The starting design is a nanobody that sits against a hemoglobin from Chryseolinea.

Target: MKVNVFSRIPMENKHAYEILAEVVPHMKERPGMYFHPVNFNNLRLYMEGFITGLAWGPGEEGNREISRWLGKKVQRGSNVIWTAHVLALANDDEQKAWDLLFHYLEEFLKEKGNPPSKE

Starting binder: QVQLQESGGGLVQAGGSLRLSCTASGRTSDINSMGWFRQAPGKEREFVATVIMYNGGTDYADSVKGRFTISRDNAKNTVYLQMNSLKPEDTAVYYCAALELDLRSPDPIKYYWGQGTQVTVSS

The two are predicted to dock like this:
């Protein structure tokens, strides 16, 4: 059971990144409540679709934004979606890819919640 | 607003069987998955089993694999937990849970819980 800490003004629609930041930890803990069977391929496909289905604002691109961020983060450009890029970074080891997917996604979301002061 | 009603708990000897039921009512259209958690006295609530309502995919805690089977009846918004080969360590209050996902909501994840049903396995 998760308890939301004392929000003072919750009324505006949550930004897609905020929604994702709430769901990702729960999906990591309980993936079998989201997709079946539980394996990396289904994780990546479900996550891609989940992100696509969020209510993105104008100029926001969801999965494409994460893909560009990951390419800069690891200093290796890629022309595949970030979830496939994660598998390649894991040398096709699906357990490593599972761990890296959540690692990079959580890091991306942390950076979006605490944007740099100037870019 | 989802209400969960459990039934089927009771006292059984080790090696025996019980079948739990949980029916969801109210606004059930966004229920993604249903399942059971359990809590023994002095212990934390632990995951037991879940089924994804859309596709029937199931998942189980390692401690119950091969002994427990979760199933669903979508027409009745009901899930069942068939518990076979029961052991004294299965003794707990069993709570039905429903996971609601609503991606257009400011609160996209919601758990609903039943009141619990006691399962007691005597040695």
């Amino acid at each position: 059971m998760k308890v939301n800490v004392f929000s003072r003004i919750p009324m505006e629609n949550k930004h897609a990144y905020e929604i994702l930041a709430e769901v990702v930890p729960h999906m990591k803990e309980r993936p079998g409540m989201y997709f079946h069977p539980v394996n990396f391929n289904n994780l990546r496909l479900y996550m891609e679709g989940f992100i696509t289905g969020l209510a993105w604002g104008p100029g926001e691109e969801g999965n494409r934004e994460i893909s560009r961020w990951l390419g800069k983060k690891v200093q290796r450009g890629s022309n595949v979606i970030w979830t496939a890029h994660v598998l390649a970074l894991a040398n096709d080891d699906e357990q490593k890819a599972w761990d890296l997917l959540f690692h990079y996604l959580e890091e991306f979301l942390k950076e979006k919640g605490n944007p740099p002061s100037k870019e | 607003q989802v209400q969960l009603q459990e039934s089927g708990g009771g006292l059984v000897q080790a090696g025996g069987s019980l079948r739990l039921s949980c029916t969801a009512s109210g606004r059930t259209s966004d229920i993604n998955s249903m399942g059971w958690f359990r809590q023994a006295p002095g212990k934390e609530r632990e995951f037991v089993a879940t089924v994804i309502m859309y596709n029937g995919g199931t998942d189980y805690a390692d401690s119950v694999k091969g002994r427990f089977t979760i199933s669903r009846d979508n027409a009745k918004n009901t899930v069942y937990l068939q518990m076979n080969s029961l052991k004294p360590e299965d003794t707990a209050v069993y709570y039905c849970a429903a996971l609601e996902l609503d991606l257009r909501s400011p609160d996209p994840i919601k758990y609903y819980w039943g009141q619990g049903t006691q399962v007691t396995v005597s040695s």

Numbering is sequential along each chain, not an antibody scheme. The binder's CDR3 covers a helical patch that includes target I19, V23, H26 and F50, while all three CDRs meet around target M33. Every structure here, and every effect of a sequence change, is computed rather than measured. Each variant is built on and compared with the incumbent, the best design so far.

## Variant 1: Y111→E

Binder Y111, in CDR3, hydrogen-bonds to target H26 and packs against H26 and M33. Is Y111→E enhancing, neutral or detrimental for affinity?

Prediction: Strongly detrimental. No reliable pose emerges. Glutamate probably cannot replace the aromatic ring's packing.

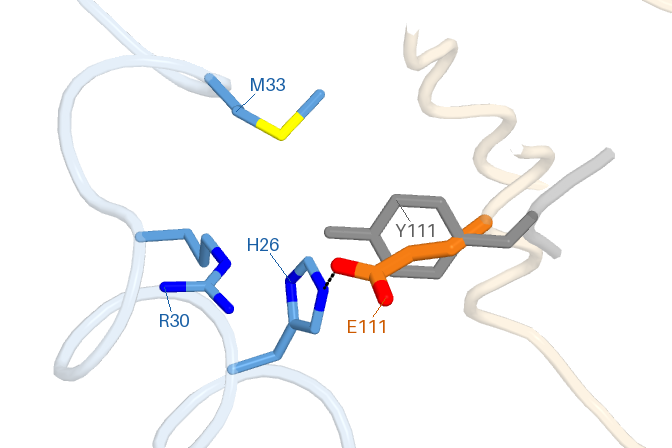
Y111→E near target H26, R30 and M33, with the old side chain gray, the new one orange and target residues blue. Only one of the repeated predictions is pictured each time, with dashes for its possible hydrogen bonds; the description keeps to bonds found in a majority of the models.

## Variant 2: L99→P + P108→L

In CDR3, L99 touches target H26 and M33, and P108 touches I19, E22 and V23. What happens to affinity with L99→P + P108→L?

Prediction: It falls sharply, leaving the pose uncertain. Moving prolines could reshape the loop, though the pair cannot show which change matters.

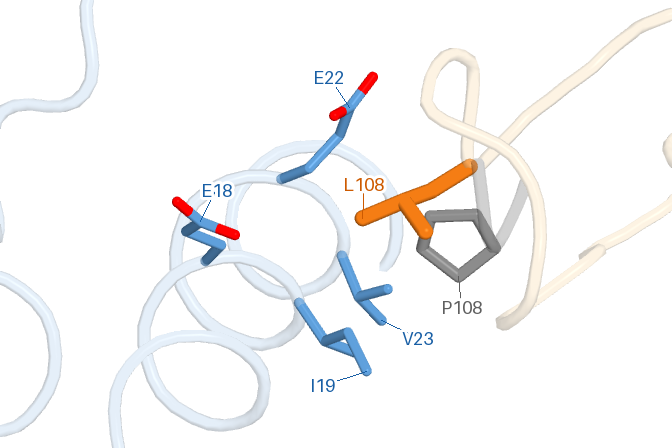
P108→L near target E18, I19, E22 and V23.

## Variant 3: G57→Q

CDR2's G57 only grazes target H36. Is the binder improved by G57→Q?

Prediction: It appears not; binding worsens greatly, with no dependable pose. So faint a contact explains little, but the loop may need glycine's backbone freedom.

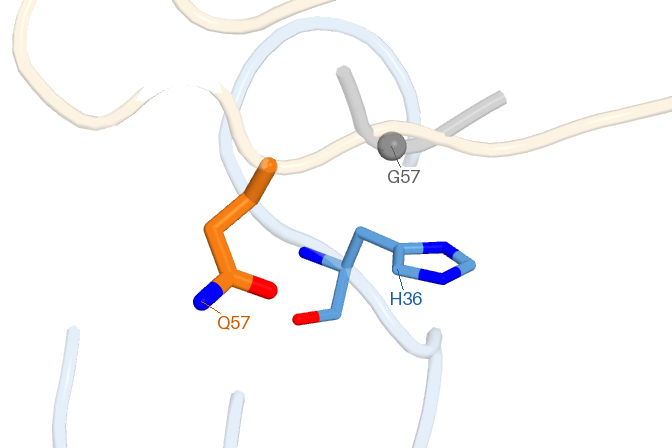
G57→Q near target H36.

## Variant 4: S33→N + T50→A

S33 in CDR1 and T50 in CDR2 both rest against target M33. Does S33→N + T50→A hold the target more tightly?

Prediction: Seemingly not; its grip loosens drastically and its placement is unresolved. Enlarging one side chain and trimming the other may spoil the fit around the methionine.

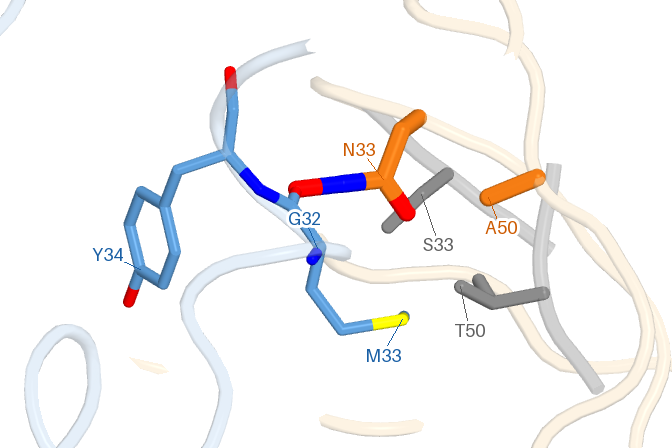
S33→N + T50→A near target G32, M33 and Y34.

## Variant 5: Y111→T

Binder Y111 supplies a hydrogen bond to target H26 and packing against H26 and M33. Is Y111→T enhancing, neutral or detrimental?

Prediction: Detrimental. T111 makes no lasting contact, and binder I52 loses target M33 and Y34. Threonine keeps a hydroxyl but, like glutamate, lacks the ring's reach and flat surface, the likely problem.

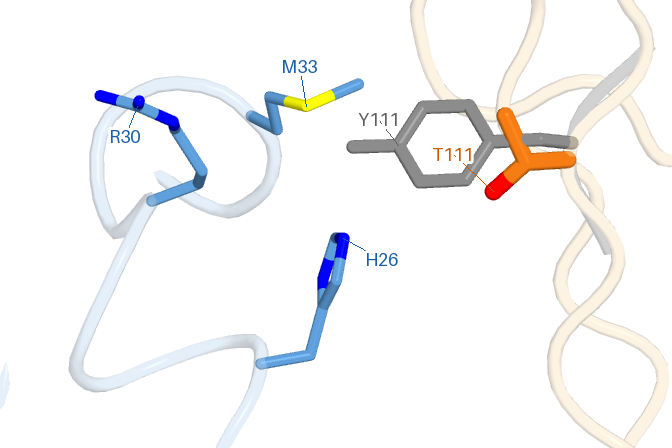
Y111→T near target H26, R30 and M33.

## Variant 6: T50→L

Binder T50 lies against target M33. What does T50→L alone do to affinity?

Prediction: Affinity drops steeply, and no trustworthy pose remains. Leucine generally suits methionine, but may be too bulky here.

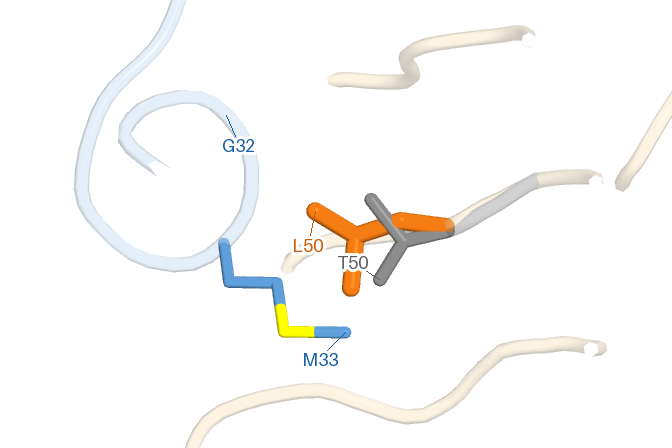
T50→L, overlaid on the incumbent's pose, near target G32 and M33.

## Variant 7: S33→R + L101→F

Binder S33 touches target M33, while CDR3's L101 touches target Y34. Does S33→R + L101→F improve the binder?

Prediction: It appears not; binding is much worse and the pose unsettled. Both replacements are larger, so either could crowd the interface.

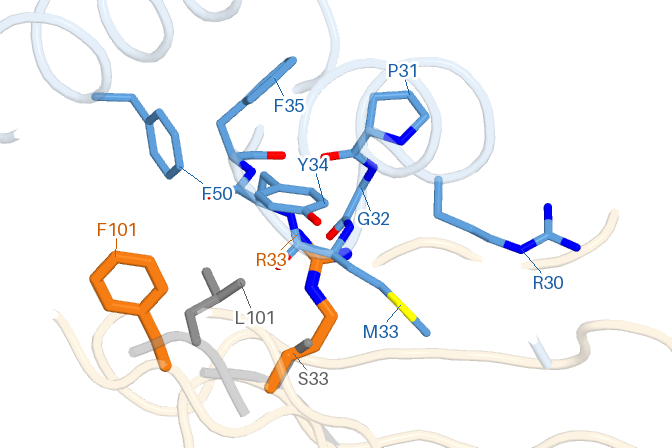
S33→R + L101→F, overlaid on the incumbent's pose, near target R30, G32, M33, Y34 and F50.

## Variant 8: D59→R

CDR2's D59 sits against target G32. Does the D59→R variant hold on more tightly?

Prediction: Seemingly not; its grip is far looser, with no convincing pose. Arginine's length or reversed charge may be unwelcome so close to the target's backbone.

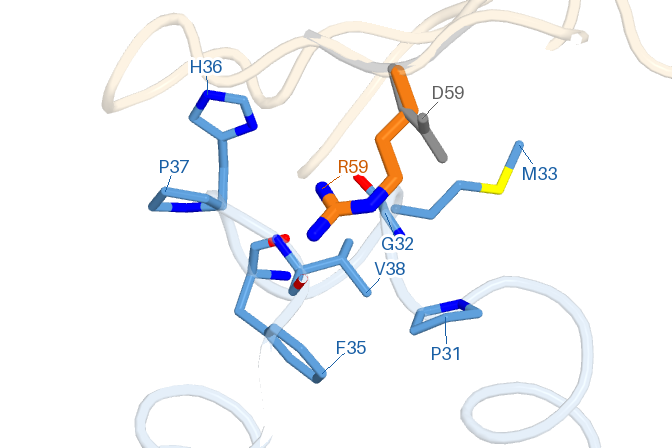
D59→R, overlaid on the incumbent's pose, near target P31, G32, H36 and V38.

## Variant 9: P108→L

Binder P108 nestles against target I19, E22 and V23. By itself, is P108→L enhancing, neutral or detrimental?

Prediction: Strongly detrimental, with no reliable pose. This change could suffice to explain variant 2. Leucine is also nonpolar, so proline's compact shape or rigidity probably matters.

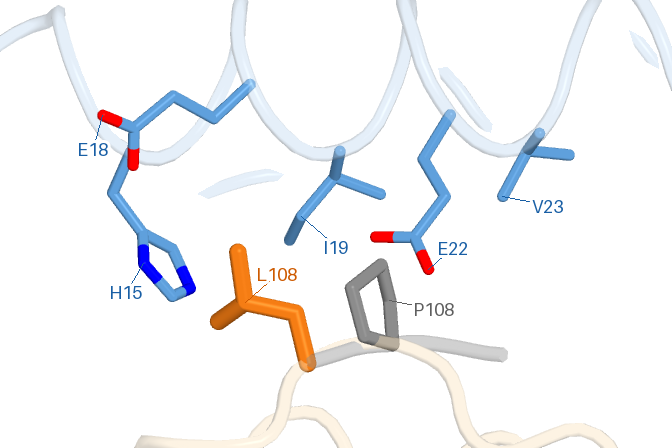
P108→L near target H15, E18, I19, E22 and V23.

## Variant 10: L99→E

Binder L99 packs against target H26 and M33. What happens to affinity with L99→E?

Prediction: It falls sharply, and the binder cannot be placed with confidence. Burying a charge beside methionine is probably costly.

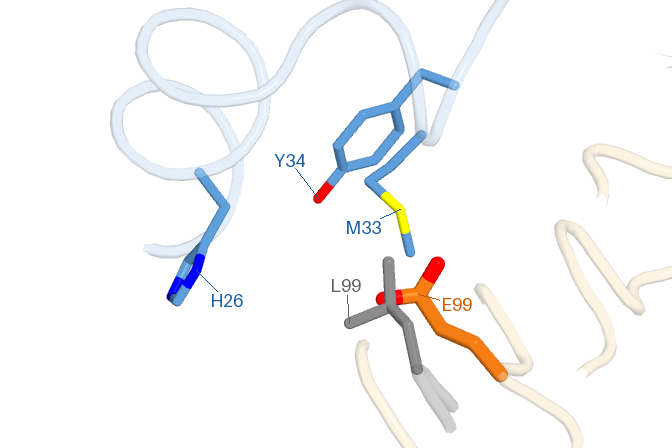
L99→E near target H26, M33 and Y34.

## Variant 11: I109→S + Y111→Q

CDR3's I109 touches target V23 and H26, and Y111 engages H26 and M33. Is the binder improved by I109→S + Y111→Q?

Prediction: It appears not; binding worsens greatly and the pose is uncertain. Both changes remove nonpolar surface around target H26, though their shares cannot be separated.

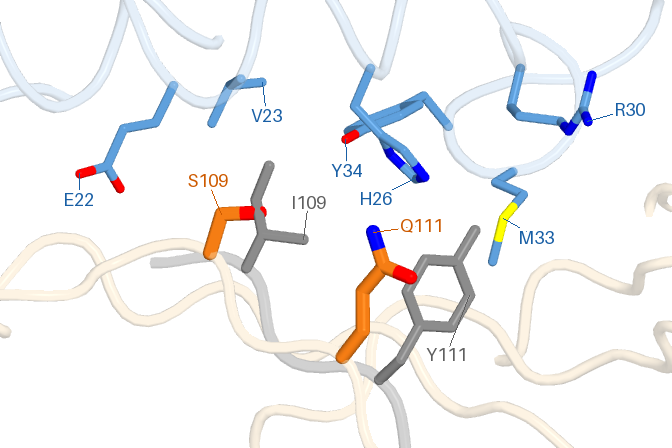
I109→S + Y111→Q near target V23, H26, M33 and Y34.

## Variant 12: I52→P

CDR2's I52 spans target M33, Y34 and F35. Does I52→P tighten the hold?

Prediction: Seemingly not; the grip loosens drastically, leaving no dependable pose. Proline likely sacrifices packing and may distort the backbone.

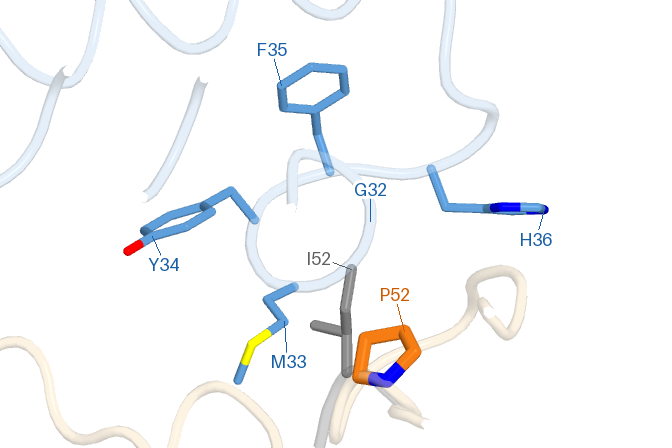
I52→P near target G32, M33, Y34, F35 and H36.

## Variant 13: I109→L

Binder I109 lies against target V23 and H26. Is I109→L enhancing, neutral or detrimental?

Prediction: Enhancing, and this becomes the incumbent. L109 touches the same residues, so the contacts don't explain the gain. Leucine's different branching may fit the helix better.

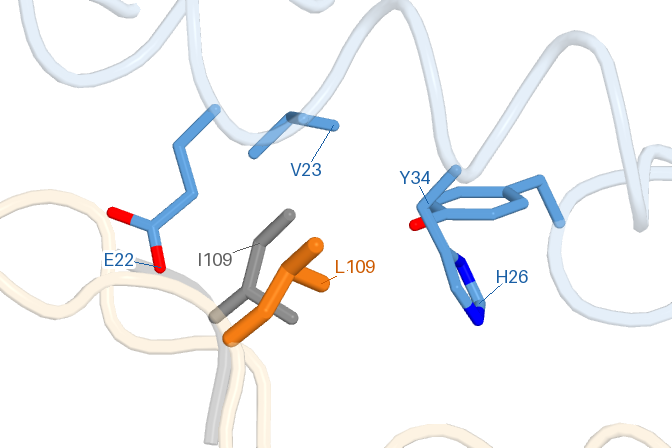
I109→L near target E22, V23, H26 and Y34.

## Variant 14: N32→I

CDR1's N32 hydrogen-bonds to the backbone of target M33. What happens to affinity when N32→I is introduced?

Prediction: Affinity rises, and the change joins I109→L in the incumbent. I32 packs against target Y34. Binder L101 shifts from Y34 to F50 and I52 gains H36, while binder F47 loses M33 and P108 loses V23. Nonpolar cover for the tyrosine ring plausibly outweighs the lost hydrogen bond.

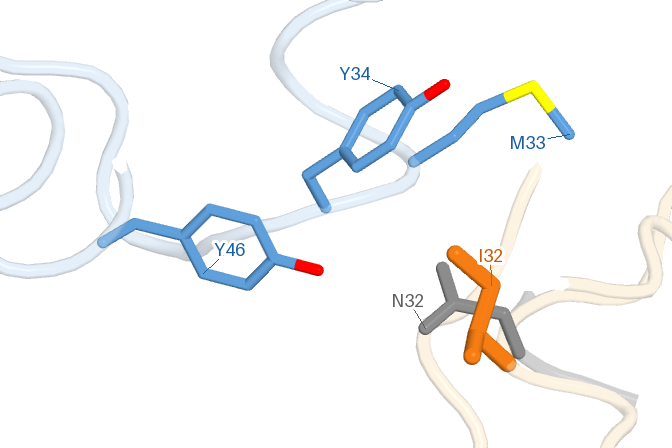
N32→I near target M33, Y34 and Y46.

## Variant 15: Y54→D + P106→T

CDR2's Y54 has no persistent target contact, and CDR3's P106 now only brushes target N13 and K14. Does Y54→D + P106→T improve the binder?

Prediction: It appears so, and both changes carry forward. D54 also stays clear, T106 skims target H15 and E22, and binder I52 loses H36. These contacts don't account for the gain, and neither change can be credited alone.

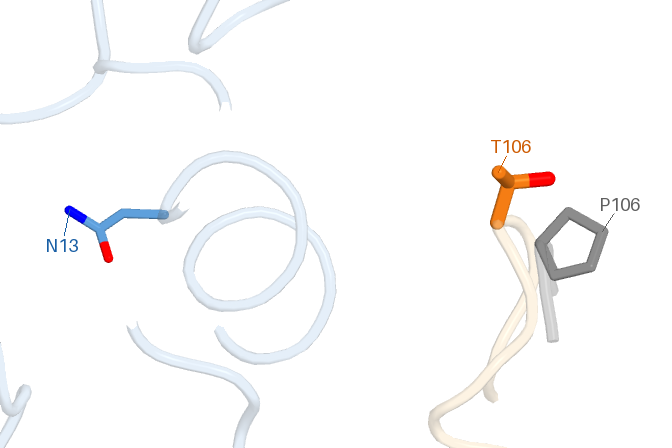
P106→T near target N13.

## Variant 16: L99→Y

Binder L99 still rests on target H26 and M33. Does the L99→Y variant hold on more tightly?

Prediction: Seemingly not; its grip loosens. Yet Y99 keeps both contacts, adds packing against target Y34, and hydrogen-bonds to H26 and Y34. The extra contacts don't explain a loss; as with glutamate, a polar group may be costly where leucine fits.

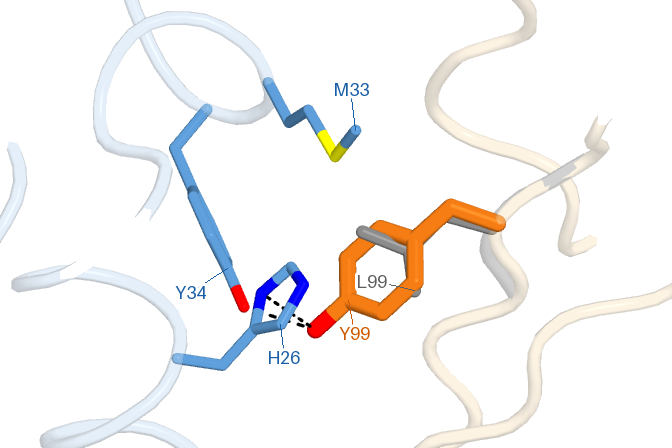
L99→Y near target H26, M33 and Y34.

## Variant 17: L103→Q + L109→Q

CDR3's L103 packs against target I19, F50 and L54, its backbone hydrogen-bonding to H15. Binder L109 now touches E22 and H26. Is L103→Q + L109→Q enhancing, neutral or detrimental?

Prediction: Strongly detrimental. Q103 keeps target F50 and L54 and bonds to F50's backbone, but loses H15 and I19. Q109 touches V23 and H26 and bonds to Y34. Among other shifts, binder L99 trades H26 for Y34. The new hydrogen bonds probably cannot repay burying two amides on a largely nonpolar surface.

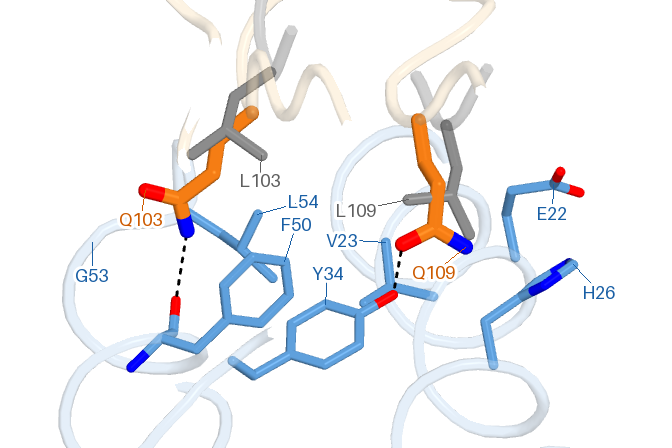
L103→Q + L109→Q near target V23, H26, Y34, F50 and L54.

## Variant 18: D59→Y + S105→K

Binder D59 touches target G32, and CDR3's S105 grazes target H15. What happens to affinity with D59→Y + S105→K?

Prediction: Affinity falls. Y59 keeps target G32 and adds V38, while K105 still only grazes H15. The contacts leave the drop unexplained, and either change could be responsible.

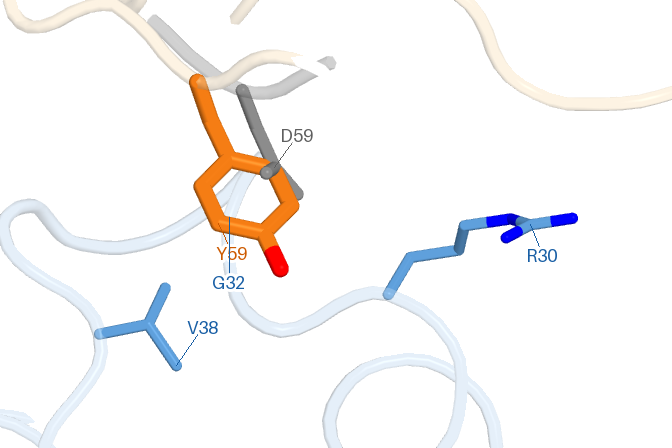
D59→Y near target R30, G32 and V38.

## The final design and what the target wants

The best design is variant 15, carrying N32→I + Y54→D + P106→T + I109→L. It is predicted to bind far better than the start, with a confidently modelled interface.

Final binder: QVQLQESGGGLVQAGGSLRLSCTASGRTSDIISMGWFRQAPGKEREFVATVIMDNGGTDYADSVKGRFTISRDNAKNTVYLQMNSLKPEDTAVYYCAALELDLRSTDPLKYYWGQGTQVTVSS

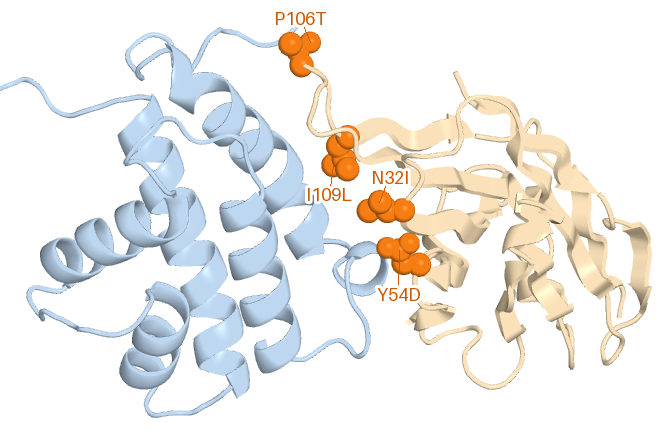
The final complex, with the target pale blue, the binder pale orange and side chains that differ from the start as orange spheres.

The predictions favor close, mostly nonpolar packing in two areas. Around target M33 and Y34, they favor isoleucine at binder positions 32 and 52, with small side chains kept at 33 and 50. On the helices, they favor L99 and aromatic Y111 against target H26 and M33, L109 beside H26, compact P108 on I19 and E22, and L103 over I19, F50 and L54. Backbone hydrogen bonds from binder T58 to target H36 and from L103 to H15 complete the modelled fit.

The predictions also favor keeping binder G57 and D59, and accept D54 and T106 as a pair. They discourage charged or polar replacements at the nonpolar contacts, extra bulk around target M33, and adding or removing proline at 52 or 108, respectively. More contacts or hydrogen bonds alone do not ensure better predicted binding.